The target was a DUF2188 domain-containing protein from bacteria of the order Hyphomicrobiales. Its binding site centred on a β-strand with backbone available for hydrogen bonding, flanked by aromatic side chains, a helix and loops bearing charged residues. The binder was a nanobody (VHH) of 126 residues.

Target sequence: MPTAAAPTTRPHFKIGRDREGHWIAVETHGRGGGYFRSRDDALHYARAEAGAGAVSFSNRPLALRLS

Starting nanobody: EVQLVESGGGLVQPGGSLRLSCAASGRTLSSYFTAWYRQAPGKGRELVAGIISPSRTHYADSVKGRFTISRDNAKNTLYLQMNSLRPEDTAVYYCVASRGMIYFLGKLSVDDYGYWGQGTLVTVSS

Predicted complex (target, then binder):
């Protein structure tokens, strides 16, 4: 069930690794994310982008869909 | 802390080819996400191509099928092979090494803390 309720949905970022070991921050509603060299870099990005929204860590592999 | 020097730019006729090189020193390029950007006269900088992972590369739609990004880790050098050049490819091309590659609303970019070279000019005359 989608949790991206209107009219305002706070971003929620998950931080973890992909299957190749890269650090990932990914927004749970599909808006975006990134690949980062370190956990701290991913966290810094996620906190800045989330604003008042949540940032959490994932033990499962994460992935970004890119072209 | 990483220094980047581009070379290989020049004047070329439409349909021609150029290979840009970006020699890195100070740090190994394999420790970074690496990309090429370009800036045409009077325009903002745009991402041309990037290496996201050992098996994943990204290209702007305008260059897909014509440009190829690659990296030689032994030489610590990033390359951009440009084929079938068009006048609209005229720009200063920049090599970038970044700690992050950001994906937002279908667009890929480097983060705000990337290291940039000085640029090399490519002119494609019609």

All structures were generated by computation, and the effects on binding were predicted from them, not measured. Residues are numbered sequentially along each chain, not by an antibody convention.

In the starting model, the binder's CDR3 loop ran alongside the strand, with Arg99, Met101 and Tyr103 pairing backbone to backbone with target Arg37, Tyr35 and Gly33, respectively. CDR1 lay against the target from Tyr35 to Arg37, while CDR2 reached target Glu20 and Tyr35. Each variant was built on, and compared with, the best design up to that point, called the working design.

## Variant 1: P54D and H58D

P54D and H58D in CDR2 gave a binder predicted to be on par with the working design. Neither Pro54 nor His58 had a persistent contact with the target, and neither aspartate acquired one. The added negative charges probably lay too far from the interface to matter in this pose. The starting design was retained.

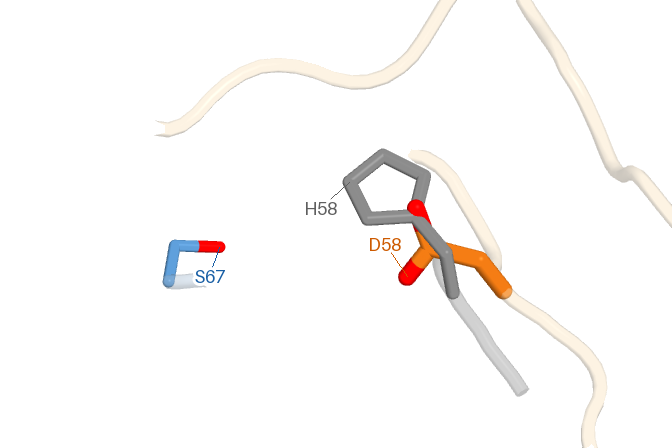
H58D near target Ser67, with the old side chain in gray, the new one in orange and the target in blue. The close-ups each come from a single predicted structure, whose polar contacts are dashed; a bond that most other predictions lack is treated as absent in the text.

## Variant 2: F104V

Relative to the working design, F104V was predicted to leave complex formation essentially unaffected. Phe104 in CDR3 had rested against target Arg31, whereas the smaller valine only grazed Arg31 and Gly32. An aromatic ring can interact favorably with arginine, but this pairing apparently contributed little. The mutation was not adopted.

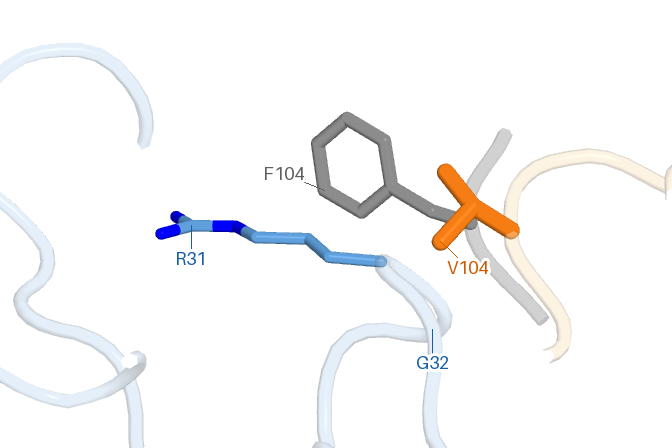
F104V beside target Arg31 and Gly32.

## Variant 3: F33L, I102N and Y113T

With F33L, I102N and Y113T, the binder's predicted hold on the target loosened. Phe33 in CDR1 had lain against target Tyr35, Phe36 and Arg37. In CDR3, Ile102 had met target Phe36 and Tyr45, while Tyr113 only brushed His44. The variant could not be placed reliably. Losing a ring at one aromatic contact and putting a polar amide at another were both plausible costs, but they could not be separated. All three mutations were discarded.

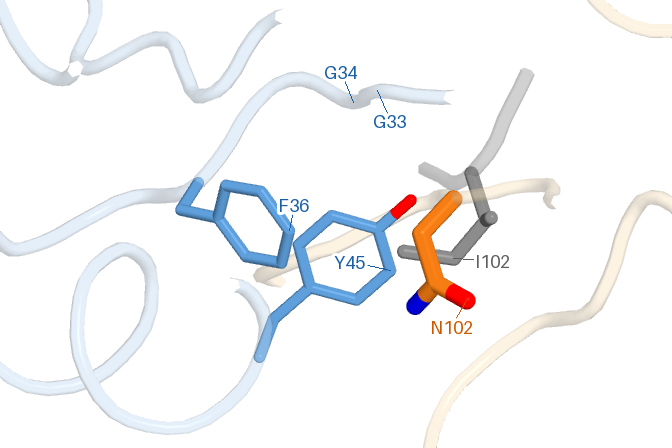
I102N with target Gly33, Gly34, Phe36 and Tyr45.

## Variant 4: S30P, Y103F and L105G

The binder was altered by S30P, Y103F and L105G, and its computed grip was thereby tightened. In CDR3, Phe103 preserved the tyrosine's backbone hydrogen bond to target Gly33 and its contact with Leu66, and also reached Arg65. Position 30 in CDR1 still had no lasting contact, and position 105 still only skimmed target Arg31. Removing the hydroxyl may have let the ring settle more closely against the target, although proline and glycine could also have altered the binder's loops. The three mutations entered the working design together.

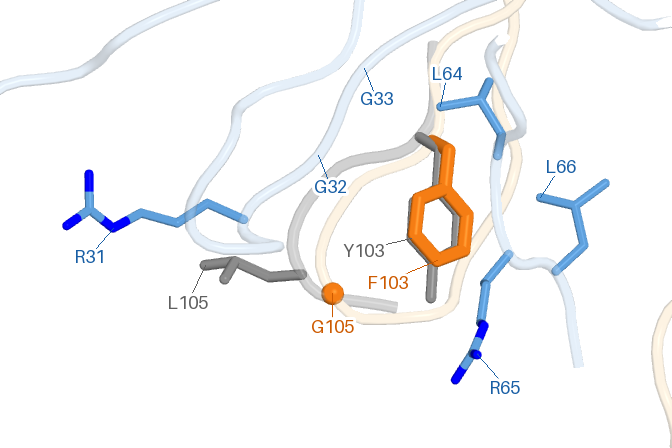
Y103F and L105G with target Arg31 to Gly33 and Leu64 to Leu66.

## Variant 5: G100Y

G100Y in CDR3 yielded what was expected to be a poorer binder than the working design. Gly100 had made only glancing contact with target Tyr35 and Phe36, and the tyrosine variant had no dependable pose. In this sequence context, a large ring may have been hard to fit between the backbone pairings of binder Arg99 and Met101. The working design was unchanged.

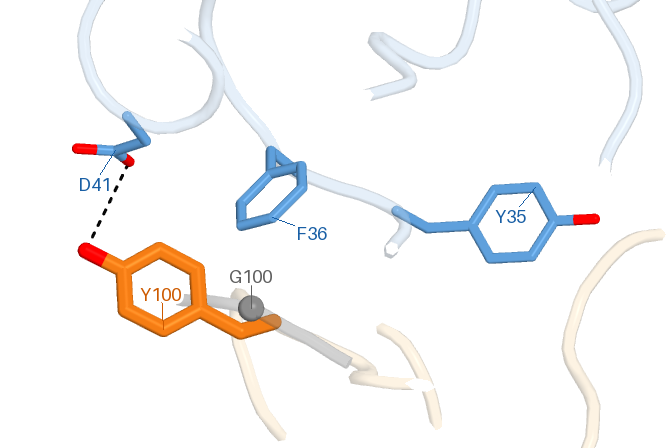
G100Y near target Tyr35, Phe36 and Asp41.

## Variant 6: Y32G

Compared with the working design, Y32G appeared in the models to disfavor complex formation. Tyr32 in CDR1 had scarcely touched target Arg37, so direct contact did not explain the result, and the variant's placement was uncertain. A flexible glycine might have left the neighboring Phe33 less well supported. Tyr32 was kept.

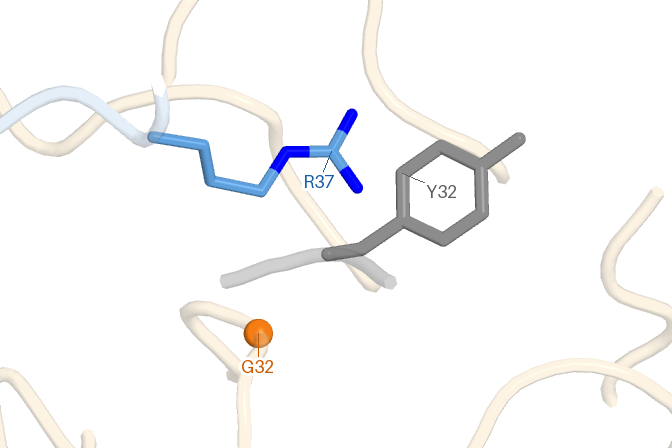
Y32G beside target Arg37.

## Variant 7: I102W

With I102W, the modelled hold on the target weakened. The binder's Ile102 had nestled against target Phe36 and Tyr45, and no convincing arrangement emerged for tryptophan. Since both side chains are hydrophobic, the result suggested a requirement of shape, with the broad indole fitting less well than a compact, branched chain. The mutation was dropped.

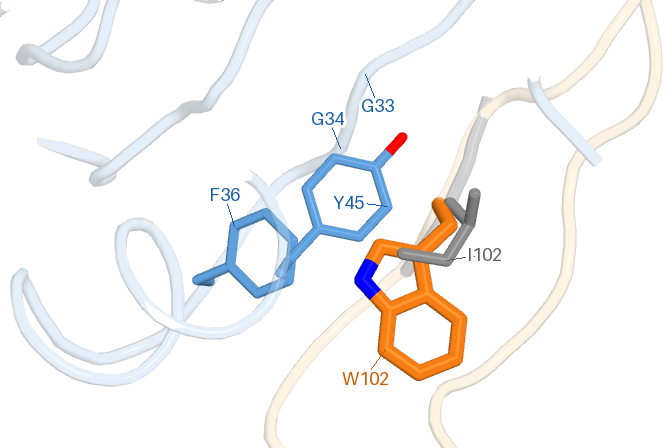
I102W with target Phe36 and Tyr45 and the nearby Gly33 and Gly34.

## Variant 8: P30L, F33D and I102L

The binder received P30L, F33D and I102L, and its predicted grip was greatly loosened. Pro30 had made no regular contact, but Phe33 and Ile102 had both leaned on target Phe36 and the aromatic residues around it. No reliable complex was obtained. Replacing a ring with a carboxylate, which is costly to remove from water, was a likely liability, though either leucine could have contributed. None of the mutations was carried forward.

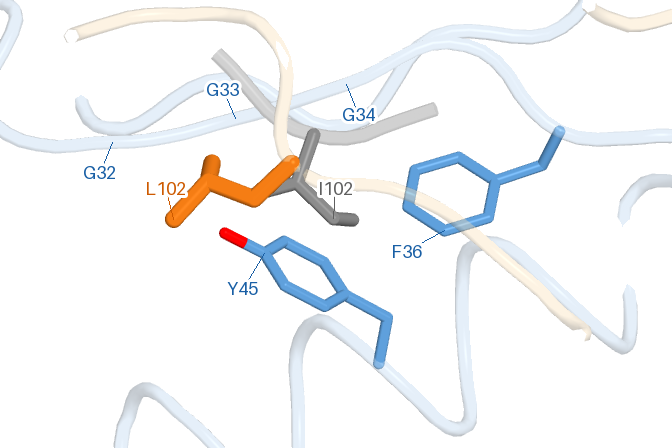
I102L with target Gly32 to Gly34, Phe36 and Tyr45.

## Variant 9: R99W, G105D and L108G

R99W, G105D and L108G in CDR3 produced a far poorer predicted binder than the working design. Arg99 had lain against target Arg37, paired with its backbone and formed a salt bridge to Asp41. Gly105 and Leu108 had only grazed target Arg31 and Leu66, respectively. Tryptophan could not have supplied the salt bridge, but with three mutations and no trustworthy pose, the cause remained open. The variant was set aside.

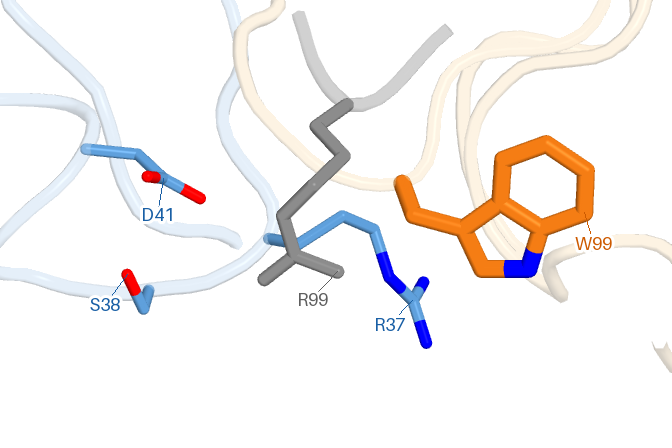
R99W near target Arg37, Ser38 and Asp41, with the variant superimposed on the earlier design's pose.

## Variant 10: I102K

Relative to the working design, I102K was computed to disfavor association with the target. The binder's isoleucine had offered a nonpolar surface to target Phe36 and Tyr45, while the lysine variant found no well-defined position. Lysine can interact with aromatic faces, but here the cost of burying its charge may have dominated. Together with the tryptophan result, this pointed to a preference for a moderately sized, uncharged side chain. Ile102 stayed.

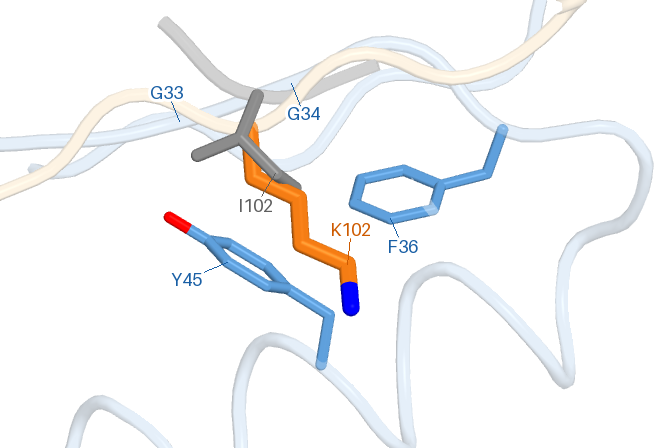
I102K among target Gly33, Gly34, Phe36 and Tyr45.

## Variant 11: H58D and M101F

With H58D and M101F, the binder's expected hold loosened sharply. His58 in CDR2 had lightly touched target Leu66, and Met101 in CDR3 had paired with the backbone of target Tyr35. The variant could not be positioned with confidence, and these contacts did not explain so large a loss. H58D had been tolerated in variant 1, but in a different background, so neither mutation could be singled out. The pair was not adopted.

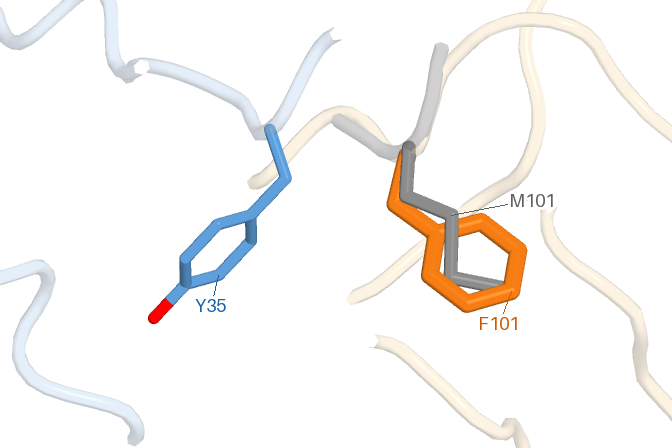
M101F beside target Tyr35.

## Variant 12: R56N and M101F

The binder was changed by R56N and M101F, which tightened its predicted grip. Like the arginine before it, Asn56 in CDR2 hydrogen-bonded to target Tyr35, but it also bonded to the backbone of Leu66. Phe101 maintained the backbone pairing with target Tyr35. Elsewhere, binder Ile52 gained contact with target His22, and binder Phe103 with target Leu64.

The short amide seemed to let CDR2 engage the strand and the target's C-terminal segment at once. The contrast with variant 11 suggested that the fate of a design bearing Phe101 depended on the accompanying CDR2 residues. Both mutations joined the working design.

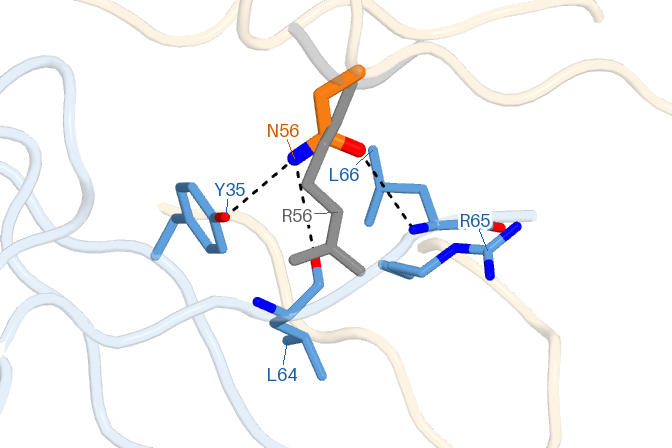
R56N with target Tyr35 and Leu64 to Leu66, the old binder superimposed on the new pose.

## Variant 13: G100Y

G100Y, now made alongside Asn56 and Phe101, gave a binder predicted to be far better than the working design. Where glycine had merely brushed target Tyr35, Tyr100 packed against Phe36, and binder Phe101 gained contact with target Leu66. Binder Arg99 lost its backbone pairing with target Arg37, and binder Phe33 lost a contact with target His22.

The same mutation had been unfavorable in variant 5. The intervening changes at positions 56 and 101 may have seated the binder so that the ring could be accommodated, with the new packing outweighing the lost hydrogen bond. This variant became the working design.

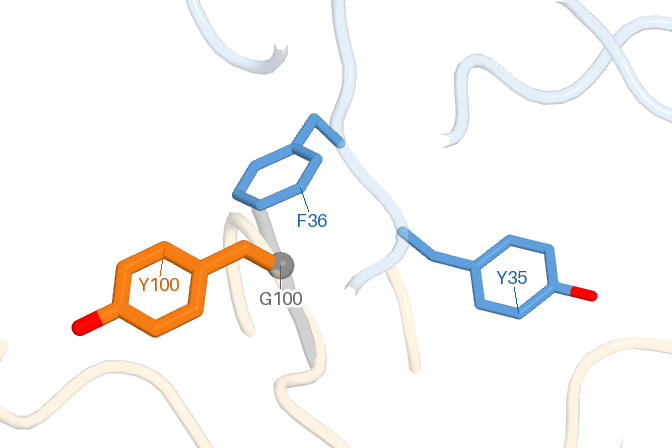
G100Y beside target Tyr35 and Phe36.

## Variant 14: N56R

Against the working design, the reversion N56R was predicted to strongly disfavor complex formation. Binder Asn56 had by then bonded to target Tyr35 and the backbones of both Leu64 and Leu66. Arginine kept the Tyr35 bond and formed a salt bridge with target Glu20, to which binder Ser55 also bonded. However, the backbone bonds disappeared, as did the hydrogen bonds from binder Ser55 and His58 to target Arg65 and Leu66, and the packing of binder Phe101 against Leu66.

An exposed salt bridge was apparently poor compensation for this network. The single reversion established the value of Asn56 in this background, and it was retained.

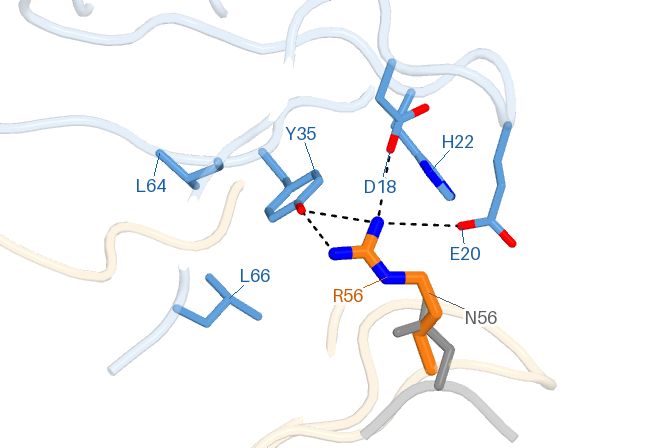
N56R with target Glu20, Tyr35, Leu64 and Leu66, the old binder overlaid on the new pose.

## Variant 15: Y32F, H58D and F104V

With Y32F, H58D and F104V, the computed hold on the target became much weaker. Binder Tyr32 and Phe104 had rested on target Arg37 and Arg31, respectively, while His58 had both packed against target Leu66 and bonded to its backbone. No credible pose remained. H58D and F104V had each been tolerated early on, but His58 had since joined the interface. Its replacement was therefore a plausible cause, although not one tested alone. The working design stood.

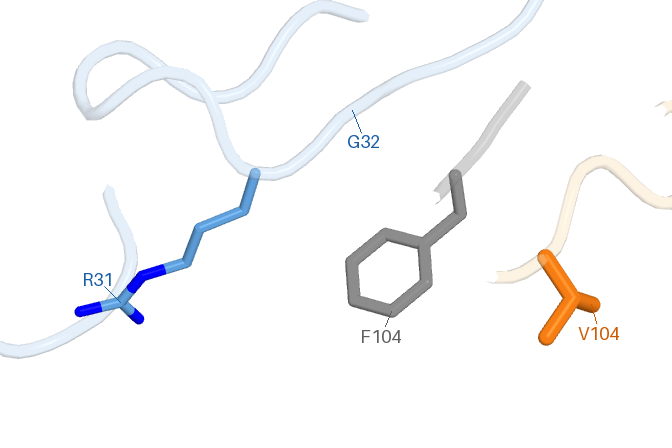
F104V near target Arg31 and Gly32, with the variant overlaid on the earlier design's pose.

## Variant 16: I52V

The binder was altered by I52V, and its modelled grip stayed about as it was. Ile52 in CDR2 had contacted target Tyr35 and Leu66, whereas valine contacted Tyr35 and His22. Both residues are nonpolar and β-branched, and preserving the Tyr35 contact with similar chemistry seemed sufficient. With no clear gain, isoleucine was kept.

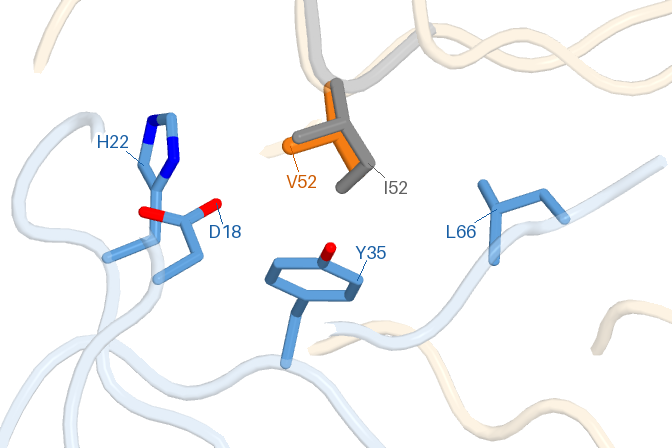
I52V among target Asp18, His22, Tyr35 and Leu66.

## Variant 17: F101R

F101R in CDR3 made for a far poorer binder than the working design, according to the prediction. Arg101 preserved the backbone pairing with target Tyr35 but not the ring's contact with Leu66. The binder shifted, its Ile52 parted from target Leu66, and its Asn56 lost the backbone bonds to Leu64 and Leu66. A nonpolar side chain at position 101 thus appeared to help hold the C-terminal segment against CDR2. Phe101 remained.

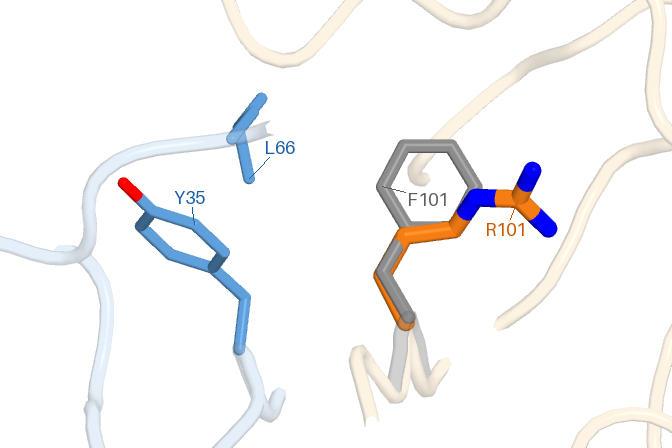
F101R with target Tyr35 and Leu66.

## Variant 18: N56Y

Relative to the working design, N56Y was expected to make complex formation much less favorable. The binder's asparagine had linked target Tyr35 with the backbones of Leu64 and Leu66, and the tyrosine variant had no secure placement. Tyrosine can form hydrogen bonds, but its hydroxyl sits at the end of a rigid ring and, like the tip of arginine, probably reached too far. The mutation was rejected.

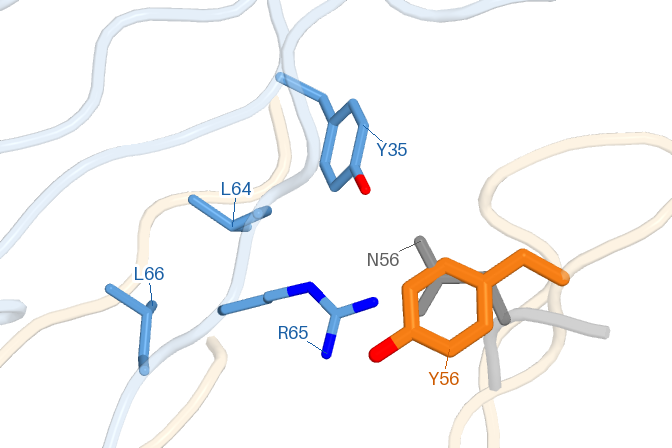
N56Y near target Tyr35, Leu64, Arg65 and Leu66.

## Variant 19: I52L and N56F

With I52L and N56F, the binder's predicted hold loosened markedly. Leu52 touched target Tyr35 but no longer Leu66. Phe56 packed against both, yet made none of the asparagine's hydrogen bonds. Binder His58 lost its contacts with target Leu66, and binder Ser55 switched from target Arg65 to Glu20. New packing of binder Phe33 on target Arg37, and of Phe103 on Tyr35, did not compensate. The resemblance to variant 14 implicated the loss of Asn56, although I52L may have contributed. Neither mutation was kept.

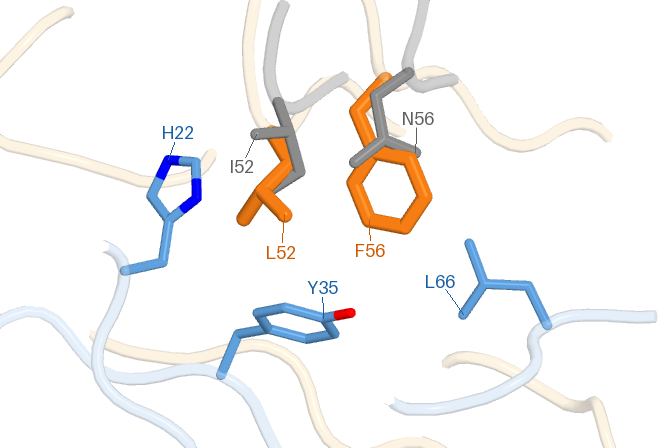
N56F and I52L with target His22, Tyr35 and Leu66, the old binder superimposed on the new pose.

## The final design

The best design overall was variant 13, which carried S30P, R56N, G100Y, M101F, Y103F and L105G. Its interface was modelled with confidence, and it was predicted to bind far better than the starting nanobody.

Final sequence: EVQLVESGGGLVQPGGSLRLSCAASGRTLPSYFTAWYRQAPGKGRELVAGIISPSNTHYADSVKGRFTISRDNAKNTLYLQMNSLRPEDTAVYYCVASRYFIFFGGKLSVDDYGYWGQGTLVTVSS

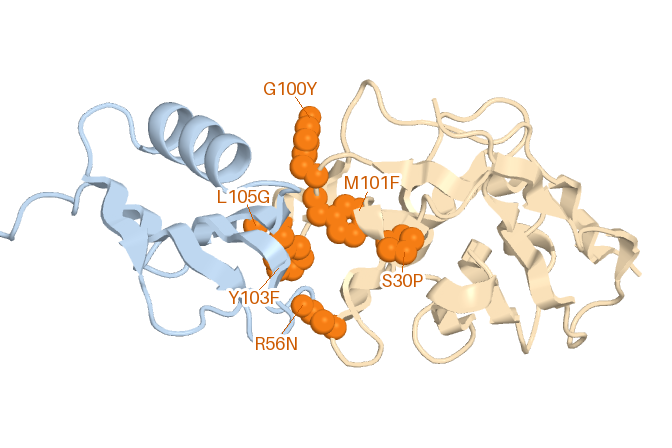
The whole final complex, with the target in pale blue, the binder in pale orange and the side chains that differ from the start as orange spheres.

## What the predictions favored

The predictions favored a CDR3 that paired its backbone with target Gly33 and Tyr35 and covered the nonpolar surfaces nearby. Binder Phe33, Tyr100 and the compact Ile102 gathered around target Phe36, with Ile102 also meeting Tyr45. Binder Phe101 and Phe103, joined by Ile52 and Leu108, surrounded target Leu66. In CDR2, the short amide of Asn56 bonded to the backbone of the target's C-terminal segment, supported by Ser55 and His58. Tyr100 was favored only once Asn56 and Phe101 were present.

Valine was tolerated at binder position 52 and, in the starting design, at 104. The predictions argued against long or aromatic side chains at 56, arginine at 101, bulk or positive charge at 102, and glycine at 32. Aspartate at 33, aspartate at 58 once that position touched the target, and tryptophan at 99 were also suspect, though only from combined mutations. Above all, the models favored keeping both the hydrogen bonds and the nonpolar packing around target Leu66, even at the expense of a salt bridge to Glu20.